# Changing a minibinder against a MarR family regulator

The target was a MarR family transcriptional regulator from Pseudomonadota.

Target sequence: MEDVVAHCLLTRTRTISRVITSIYDSELRPHGLTSSQFSLLVRIARMKGASRADLARASHQERSTSTRNLQVVLNEGWAEEVTPDSGRSRPILISPAGRALLHAAGPAWRAAQAKARRLLGEEGAASLVSVADSLPPE

Starting binder: EEEEEEAREVLKNARDIARAFLEVFKEEVEEAKKEGDREKILRYRREFIRAFTRLVKYMMKEVKGPGAEVAREALRELIKDFEEALDRIMAQ

In silico complex, binder last:
Amino acid sequence: MEDVVAHCLLTRTRTISRVITSIYDSELRPHGLTSSQFSLLVRIARMKGASRADLARASHQERSTSTRNLQVVLNEGWAEEVTPDSGRSRPILISPAGRALLHAAGPAWRAAQAKARRLLGEEGAASLVSVADSLPPE
Amino acid sequence: EEEEEEAREVLKNARDIARAFLEVFKEEVEEAKKEGDREKILRYRREFIRAFTRLVKYMMKEVKGPGAEVAREALRELIKDFEEALDRIMAQ
């Protein structure tokens, strides 16, 4: 009974996520960004024309949370939703202002990354990345 | 003392951010001019001002301690300087 609670992977994963998120949020706060907004902008920039559904699937987040984050990014003008000629899926592209914001926030993100790596330890961080990279997409 | 260094760091960060925004804006204006798309240039101006101003105002609220009011005044002036720099880029 006590061993099951003490070694629970779910609880540990949630704890790691919350602590790491707090580190990134703290470093990004002076730039007016949450870690979620920064991550979404990076994803938009990398996927180059992903739809709302594509972005939601890639985020591994609840649909409502993904929709809310995306709406903020669009309302702020950091990304643009383009209406295609065919009326099919609407690609979402990073805007020039969004690119400028990502560029400006880069040092803060790197500082957050360094703090997270120090907290996890070299081997801990490498293991976390390796495991996460091997997980199937949703 | 630590708070004073934080205020100076905030101002330095804001200036670095302004430079990065202006570099991207200059590139986009040059592309839009080649396309003859004046409406895009005006839209980008509005978007850049909004994004930079929001970021700097957030920084103003986070700066505390001795020298915070001086730093906030410098940040307000940086917003004005930023807007003027955008206009200079558009006029080229």
């Amino acid at each position: 009974m006590e061993d099951v609670v003490a070694h629970c992977l779910l609880t540990r994963t949630r704890t790691i996520s919350r602590v790491i998120t707090s580190i990134y949020d703290s470093e990004l706060r002076p730039h007016g960004l949450t870690s979620s907004q920064f991550s979404l902008l990076v994803r938009i920039a990398r996927m180059k024309g992903a739809s709302r559904a594509d972005l939601a699937r890639a985020s591994h987040q609840e649909r409502s949370t993904s929709t809310r984050n995306l709406q903020v990014v669009l309302n702020e003008g950091w990304a643009e939703e383009v209406t295609p000629d065919s009326g099919r899926s609407r690609p979402i592209l990073i805007s020039p202002a969004g690119r400028a914001l990502l560029h400006a926030a880069g040092p803060a993100w790197r500082a957050a990354q360094a703090k997270a790596r120090r907290l996890l330890g070299e081997e801990g961080a490498a293991s976390l990345v390796s495991v996460a990279d091997s997980l199937p997409p949703e | 003392e630590e708070e004073e260094e934080e205020a100076r760091e905030v101002l330095k960060n804001a200036r670095d951010i302004a430079r990065a925004f202006l570099e991207v804006f200059k590139e986009e204006v040059e592309e839009a001019k080649k396309e003859g798309d004046r409406e895009k240039i005006l839209r980008y101006r509005r978007e850049f001002i909004r994004a930079f101003t929001r970021l700097v105002k957030y920084m103003m609220k986070e700066v505390k301690g001795p020298g915070a009011e001086v730093a906030r005044e410098a940040l307000r002036e940086l917003i004005k300087d930023f807007e003027e720099a955008l206009d200079r880029i558009m006029a080229q």

All structures and outcomes here were computed, not measured, so every statement about binding is a prediction.

## 1. R50K

R50K left predicted affinity essentially unchanged. Arginine, on the binder's second helix, had only grazed target N75, E76 and G77, and lysine grazed N75 alone. There was apparently little to lose, and the parent sequence stayed.

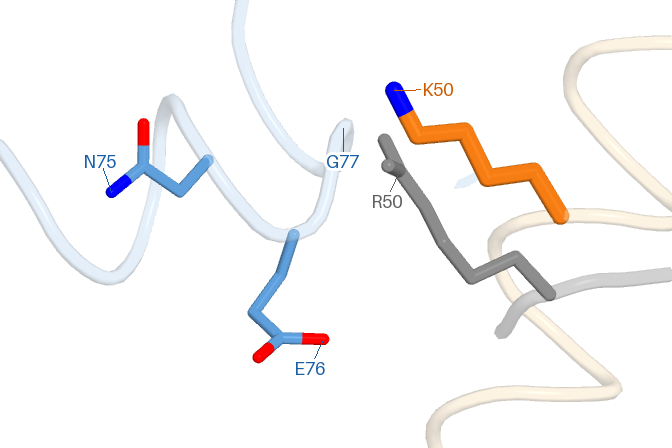
R50K beside target N75, E76 and G77, with the old side chain gray, the new one orange and target residues blue. Here and below, any dashes link polar atoms that lie close in one sampled model; the text counts only contacts that most of the models share.

## 2. E28A

With E28A the modelled interface improved, and this mutant became the parent sequence. On the binder's first helix, glutamate had touched target P96 and formed a salt bridge with target R99. Alanine kept only the proline contact. Losing a bridge does not explain a gain, but alanine favors helices and may sit more easily against a nonpolar ring.

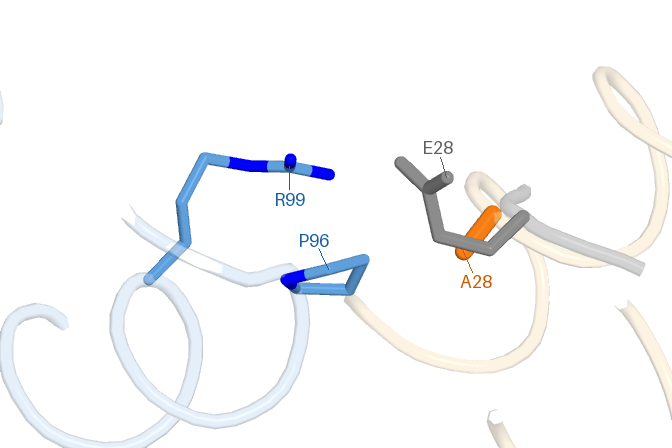
E28A with target P96 and R99.

## 3. A20E and F21M

A20E with F21M came out far behind in the prediction and was dropped. These first-helix positions had rested on one target helix, binder A20 against H103 and A104, and binder F21 against A100, L101 and A104. The mutant could not be placed reliably. Either the added charge or the lost ring could have been responsible.

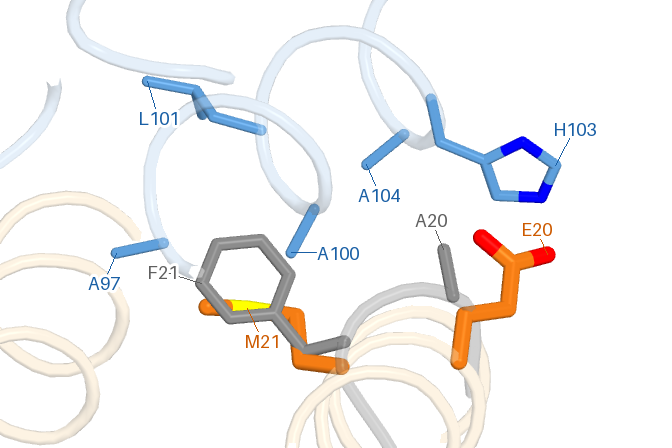
A20E and F21M with target A97, A100, L101, H103 and A104.

## 4. F21W and R54A

Predicted affinity fell sharply with F21W and R54A, so neither was kept. Tryptophan enlarged the ring facing target A100, L101 and A104, while alanine removed the second-helix arginine that had bridged to target E76. With no dependable model of the complex, the two effects could not be separated.

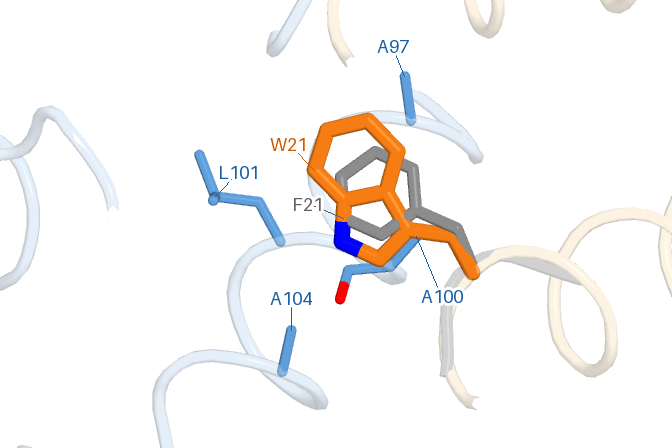
F21W, laid onto the earlier design's pose, with target A97, A100, L101 and A104.

## 5. V24L

The V24L mutant was less likely to bind, by the model, and was set aside. Valine on the first helix had met target P96, R99 and A100. Leucine met A100 and H103 instead, and binder E47 gained a contact with target G77. The longer side chain probably fitted this spot less well.

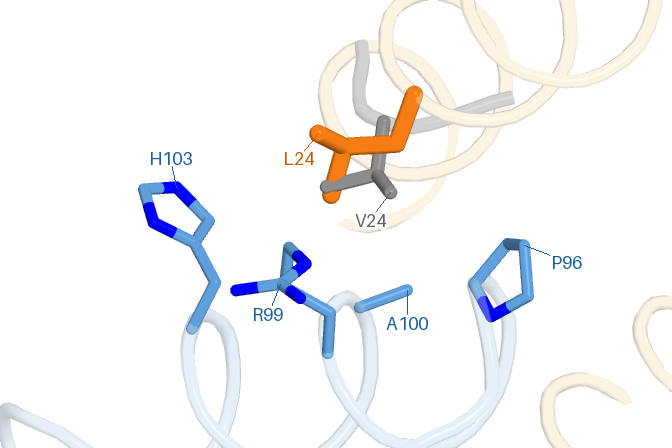
V24L with target P96, R99, A100 and H103.

## 6. E47Q, R50K and M60R

Together, E47Q, R50K and M60R came out ahead in the prediction, and all three entered the parent sequence. Binder E47 had sat near the like charge of target E80, whereas neutral glutamine lay against target G77 and A97. Position 50 traded a hydrogen bond to the target's N75 backbone for a salt bridge with E76. Position 60, also on the second helix, made no lasting contact either way, and binder F21 lost touch with target L101. Relief of repulsion is a plausible reason for the gain, but E47Q was never tested alone.

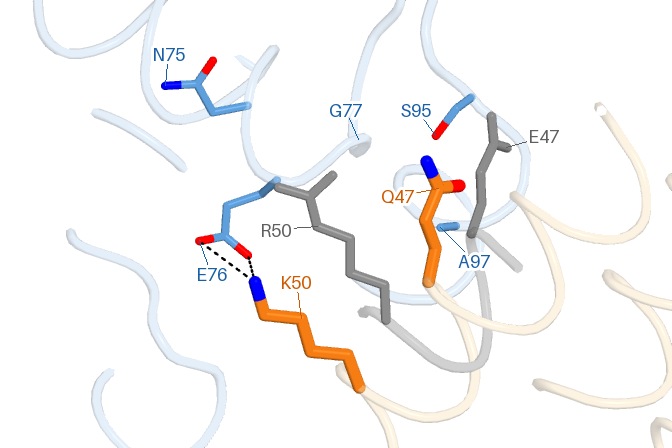
E47Q and R50K with target N75, E76, G77, S95 and A97.

## 7. F21L and R54K

The modelled interface deteriorated badly with F21L and R54K, and the parent sequence stood. Binder F21 had covered target A100 and A104, while R54 had touched target G32 and paired with E76. The changes kept hydrophobicity and charge, respectively, yet the binding mode became uncertain, suggesting that shape mattered at one or both positions.

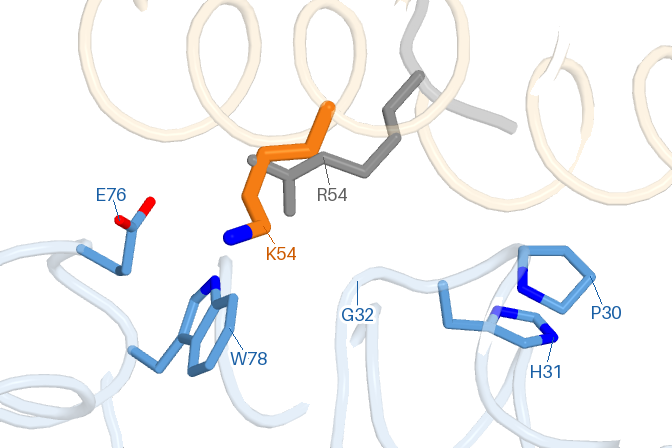
R54K with target P30, H31, G32, E76 and W78.

## 8. A20F, V24I and F48W

Combining A20F, V24I and F48W greatly decreased predicted affinity, and none was retained. Binder A20 had only brushed target H103, V24 had touched P96 and A100, and second-helix F48 had covered P96, A97 and A100. Three larger side chains may have crowded this one target helix, though no reliable arrangement emerged to show it.

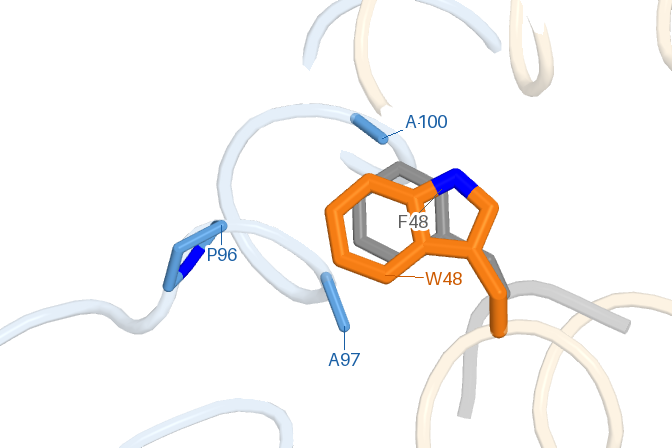
F48W with target P96, A97 and A100.

## 9. V24T

V24T came out level with the parent sequence and was not adopted. Threonine kept valine's contact with target A100 but lost the one with P96. The site seemed to tolerate a hydroxyl on a small, branched side chain.

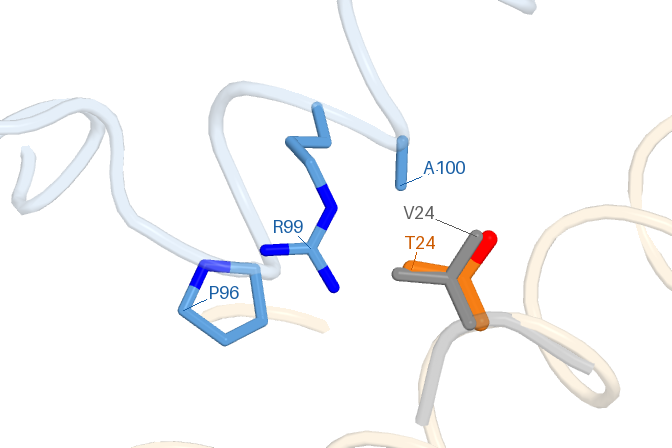
V24T with target P96, R99 and A100.

## 10. R43E and Y44F

R43E with Y44F made binding less likely, by the model, and both were discarded. On the second helix, reversing the charge at 43 removed a salt bridge to E80 on a target strand, while phenylalanine kept tyrosine's contact with target P96. Binder Q47 also lost target G77, and K50 its bridge to E76, although the first helix gained contacts. The charge reversal is the likelier cause, but was not isolated.

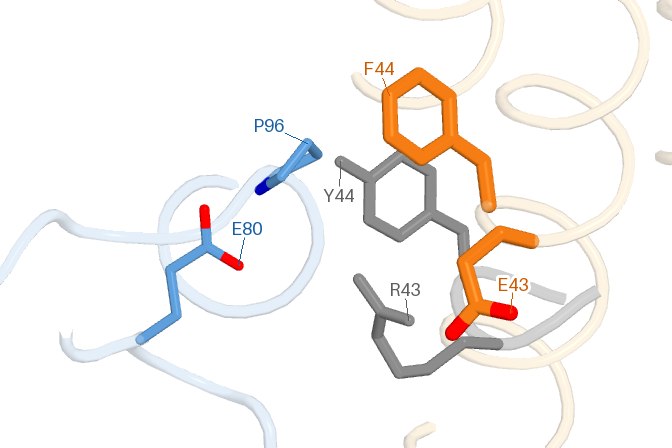
R43E and Y44F with target E80 and P96.

## 11. A20L, F21W and F48I

The mutant carrying A20L, F21W and F48I fell far behind in the prediction and went no further. It added bulk near target H103 and replaced both phenylalanines, which together had covered target P96, A97, A100 and A104. Its placement was too uncertain to blame any single change.

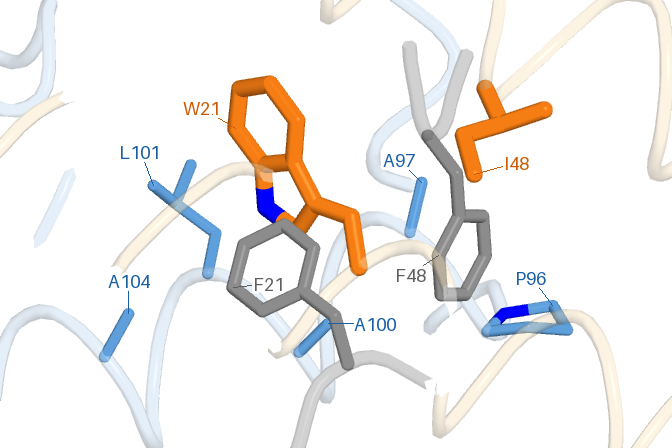
F21W and F48I with target P96, A97, A100, L101 and A104.

## 12. V24T and V63G

Predicted affinity increased greatly with V24T and V63G, giving a new parent sequence. Threonine again kept target A100 and lost P96, and binder position 63, in a loop, made no sustained contact before or after. Elsewhere, binder F21 moved from target A104 to L101, Q47 gained a hydrogen bond to E80, and K50 exchanged its E76 bridge for a hydrogen bond to the N75 backbone.

Since V24T alone had been neutral on the same parent sequence, V63G appears to have mattered, by itself or with threonine. Glycine's backbone freedom may have let the helices settle differently, though the contacts do not establish this.

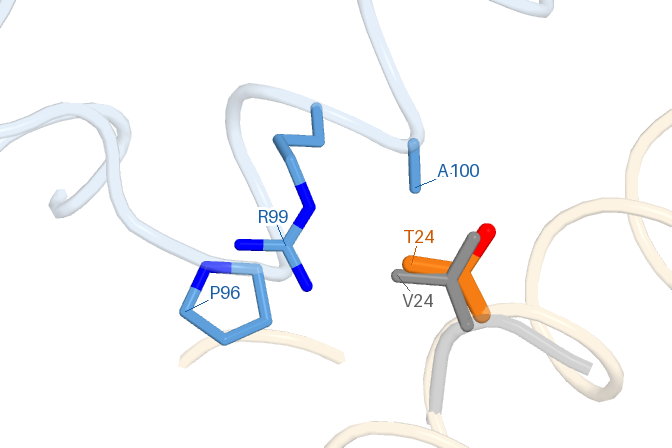
V24T with target P96, R99 and A100.

## 13. F21L

F21L alone left the binder far less likely to bind, by the model, and was rejected. Phenylalanine had lain against target A100 and L101, but with leucine the complex had no trustworthy arrangement. A broad, flat ring probably covers this surface in a way a branched side chain cannot.

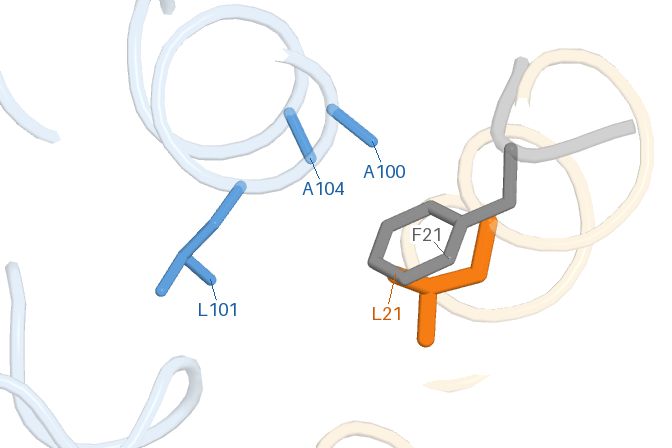
F21L with target A100, L101 and A104.

## 14. Y58D

Y58D caused a large deterioration in the modelled interface and was not kept. The second-helix tyrosine had rested on target P30 and G32, where a helix gives way to a loop. Aspartate scarcely reached G32, and binder R54 lost both its packing and its backbone hydrogen bond there. Binder I17 gained target H31, evidently too little to compensate. The ring may have both covered this turn and helped position R54.

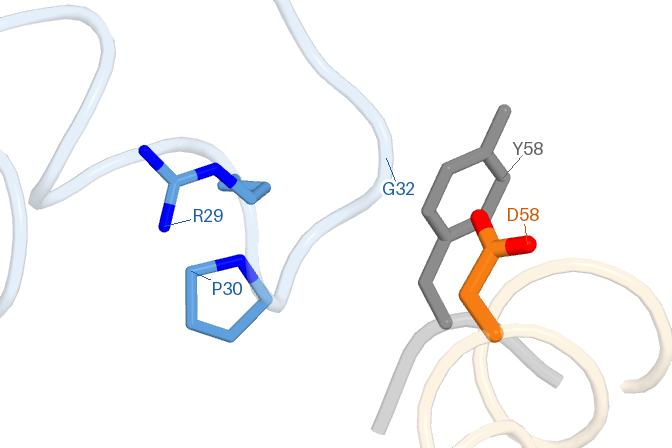
Y58D with target R29, P30 and G32.

## 15. F21I

With F21I, predicted affinity dropped steeply, so phenylalanine stayed. The binder shifted, and isoleucine met target H103 and A104 instead of A100 and L101. Binder I17 moved from target A104 to H103 and P107, T24 lost A100, and R43 lost its E80 bridge. The ring seems to have held the whole binder in register.

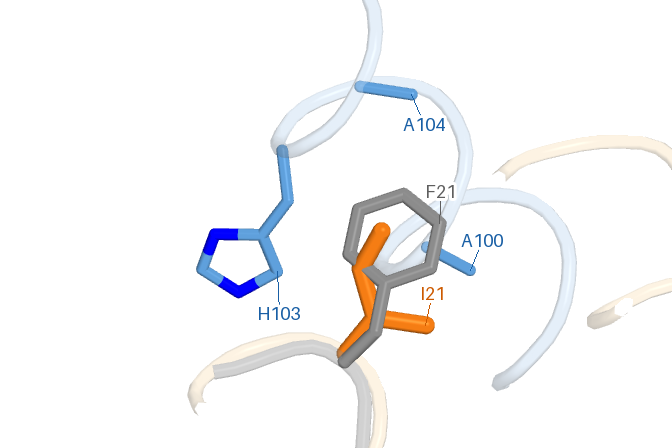
F21I, with the old binder laid onto the new pose, beside target A100, H103 and A104.

## 16. R43K

R43K came out behind in the prediction, and arginine was retained. Lysine preserved the salt bridge to target E80, while binder R54 lost its packing against target G32 and the first helix gained contacts with H31 and A104. These differences do not clearly explain the result, though arginine's longer reach may suit E80 better.

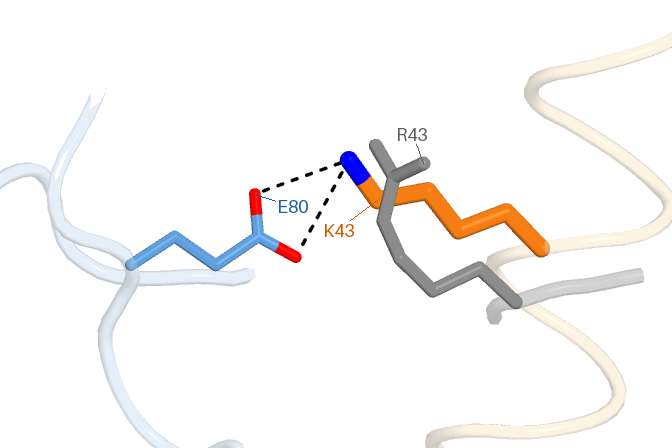
R43K with target E80.

## 17. F21L and A51Q

F21L with A51Q made binding much less likely, by the model, and the parent sequence remained. Binder F21 had contacted target A100 and L101, and second-helix A51 had lightly touched W78 and A97. The mutant could not be positioned with confidence. F21L alone had done the same, so this showed only that glutamine did not rescue it.

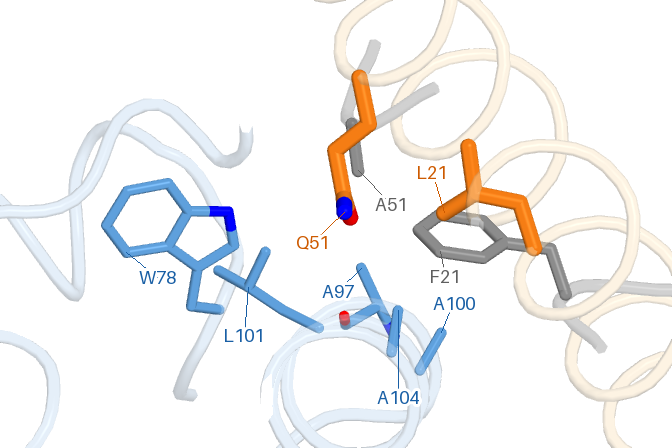
F21L and A51Q with target W78, A97, A100, L101 and A104.

## The final design and what the target favors

The best design was mutant 12, carrying V24T, E28A, E47Q, R50K, M60R and V63G. It came out far ahead of the start in the prediction, with a confidently modelled interface.

Final binder: EEEEEEAREVLKNARDIARAFLETFKEAVEEAKKEGDREKILRYRRQFIKAFTRLVKYMRKEGKGPGAEVAREALRELIKDFEEALDRIMAQ

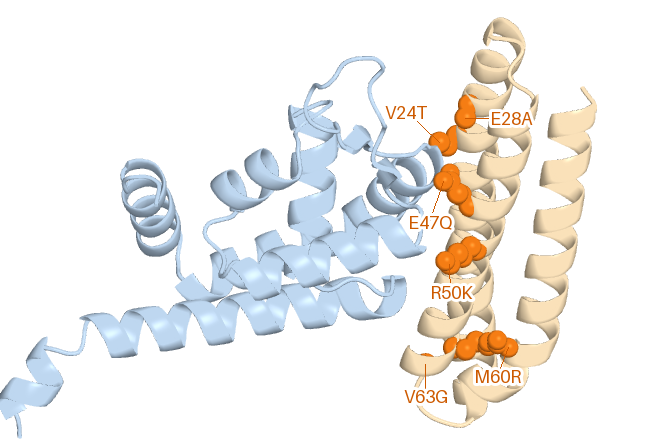
The final complex, with the target pale blue, the binder pale orange and side chains that differ from the start as orange spheres.

The predictions favored phenylalanine at binder position 21, against target A100 and L101, and tyrosine at 58, over target P30 and G32. Binder I17, Y44 and F48 completed the nonpolar cover of the target helix from P96 to A104, though none was changed alone. Small side chains suited the same helix at binder positions 24 (threonine or valine) and 28 (alanine).

Facing the target's acidic E76 and E80, the favored design had arginine at 43, neutral glutamine at 47, lysine at 50 and arginine at 54, with the clearest evidence for 43. Glycine at binder loop position 63 was also favored alongside T24, despite making no lasting contact.

The predictions argued against replacing F21, putting aspartate at 58, lengthening 24 to leucine or swapping R43 for lysine. Acidic side chains near target E80 and extra bulk along the target helix also looked unfavorable, on the weaker evidence of combined changes.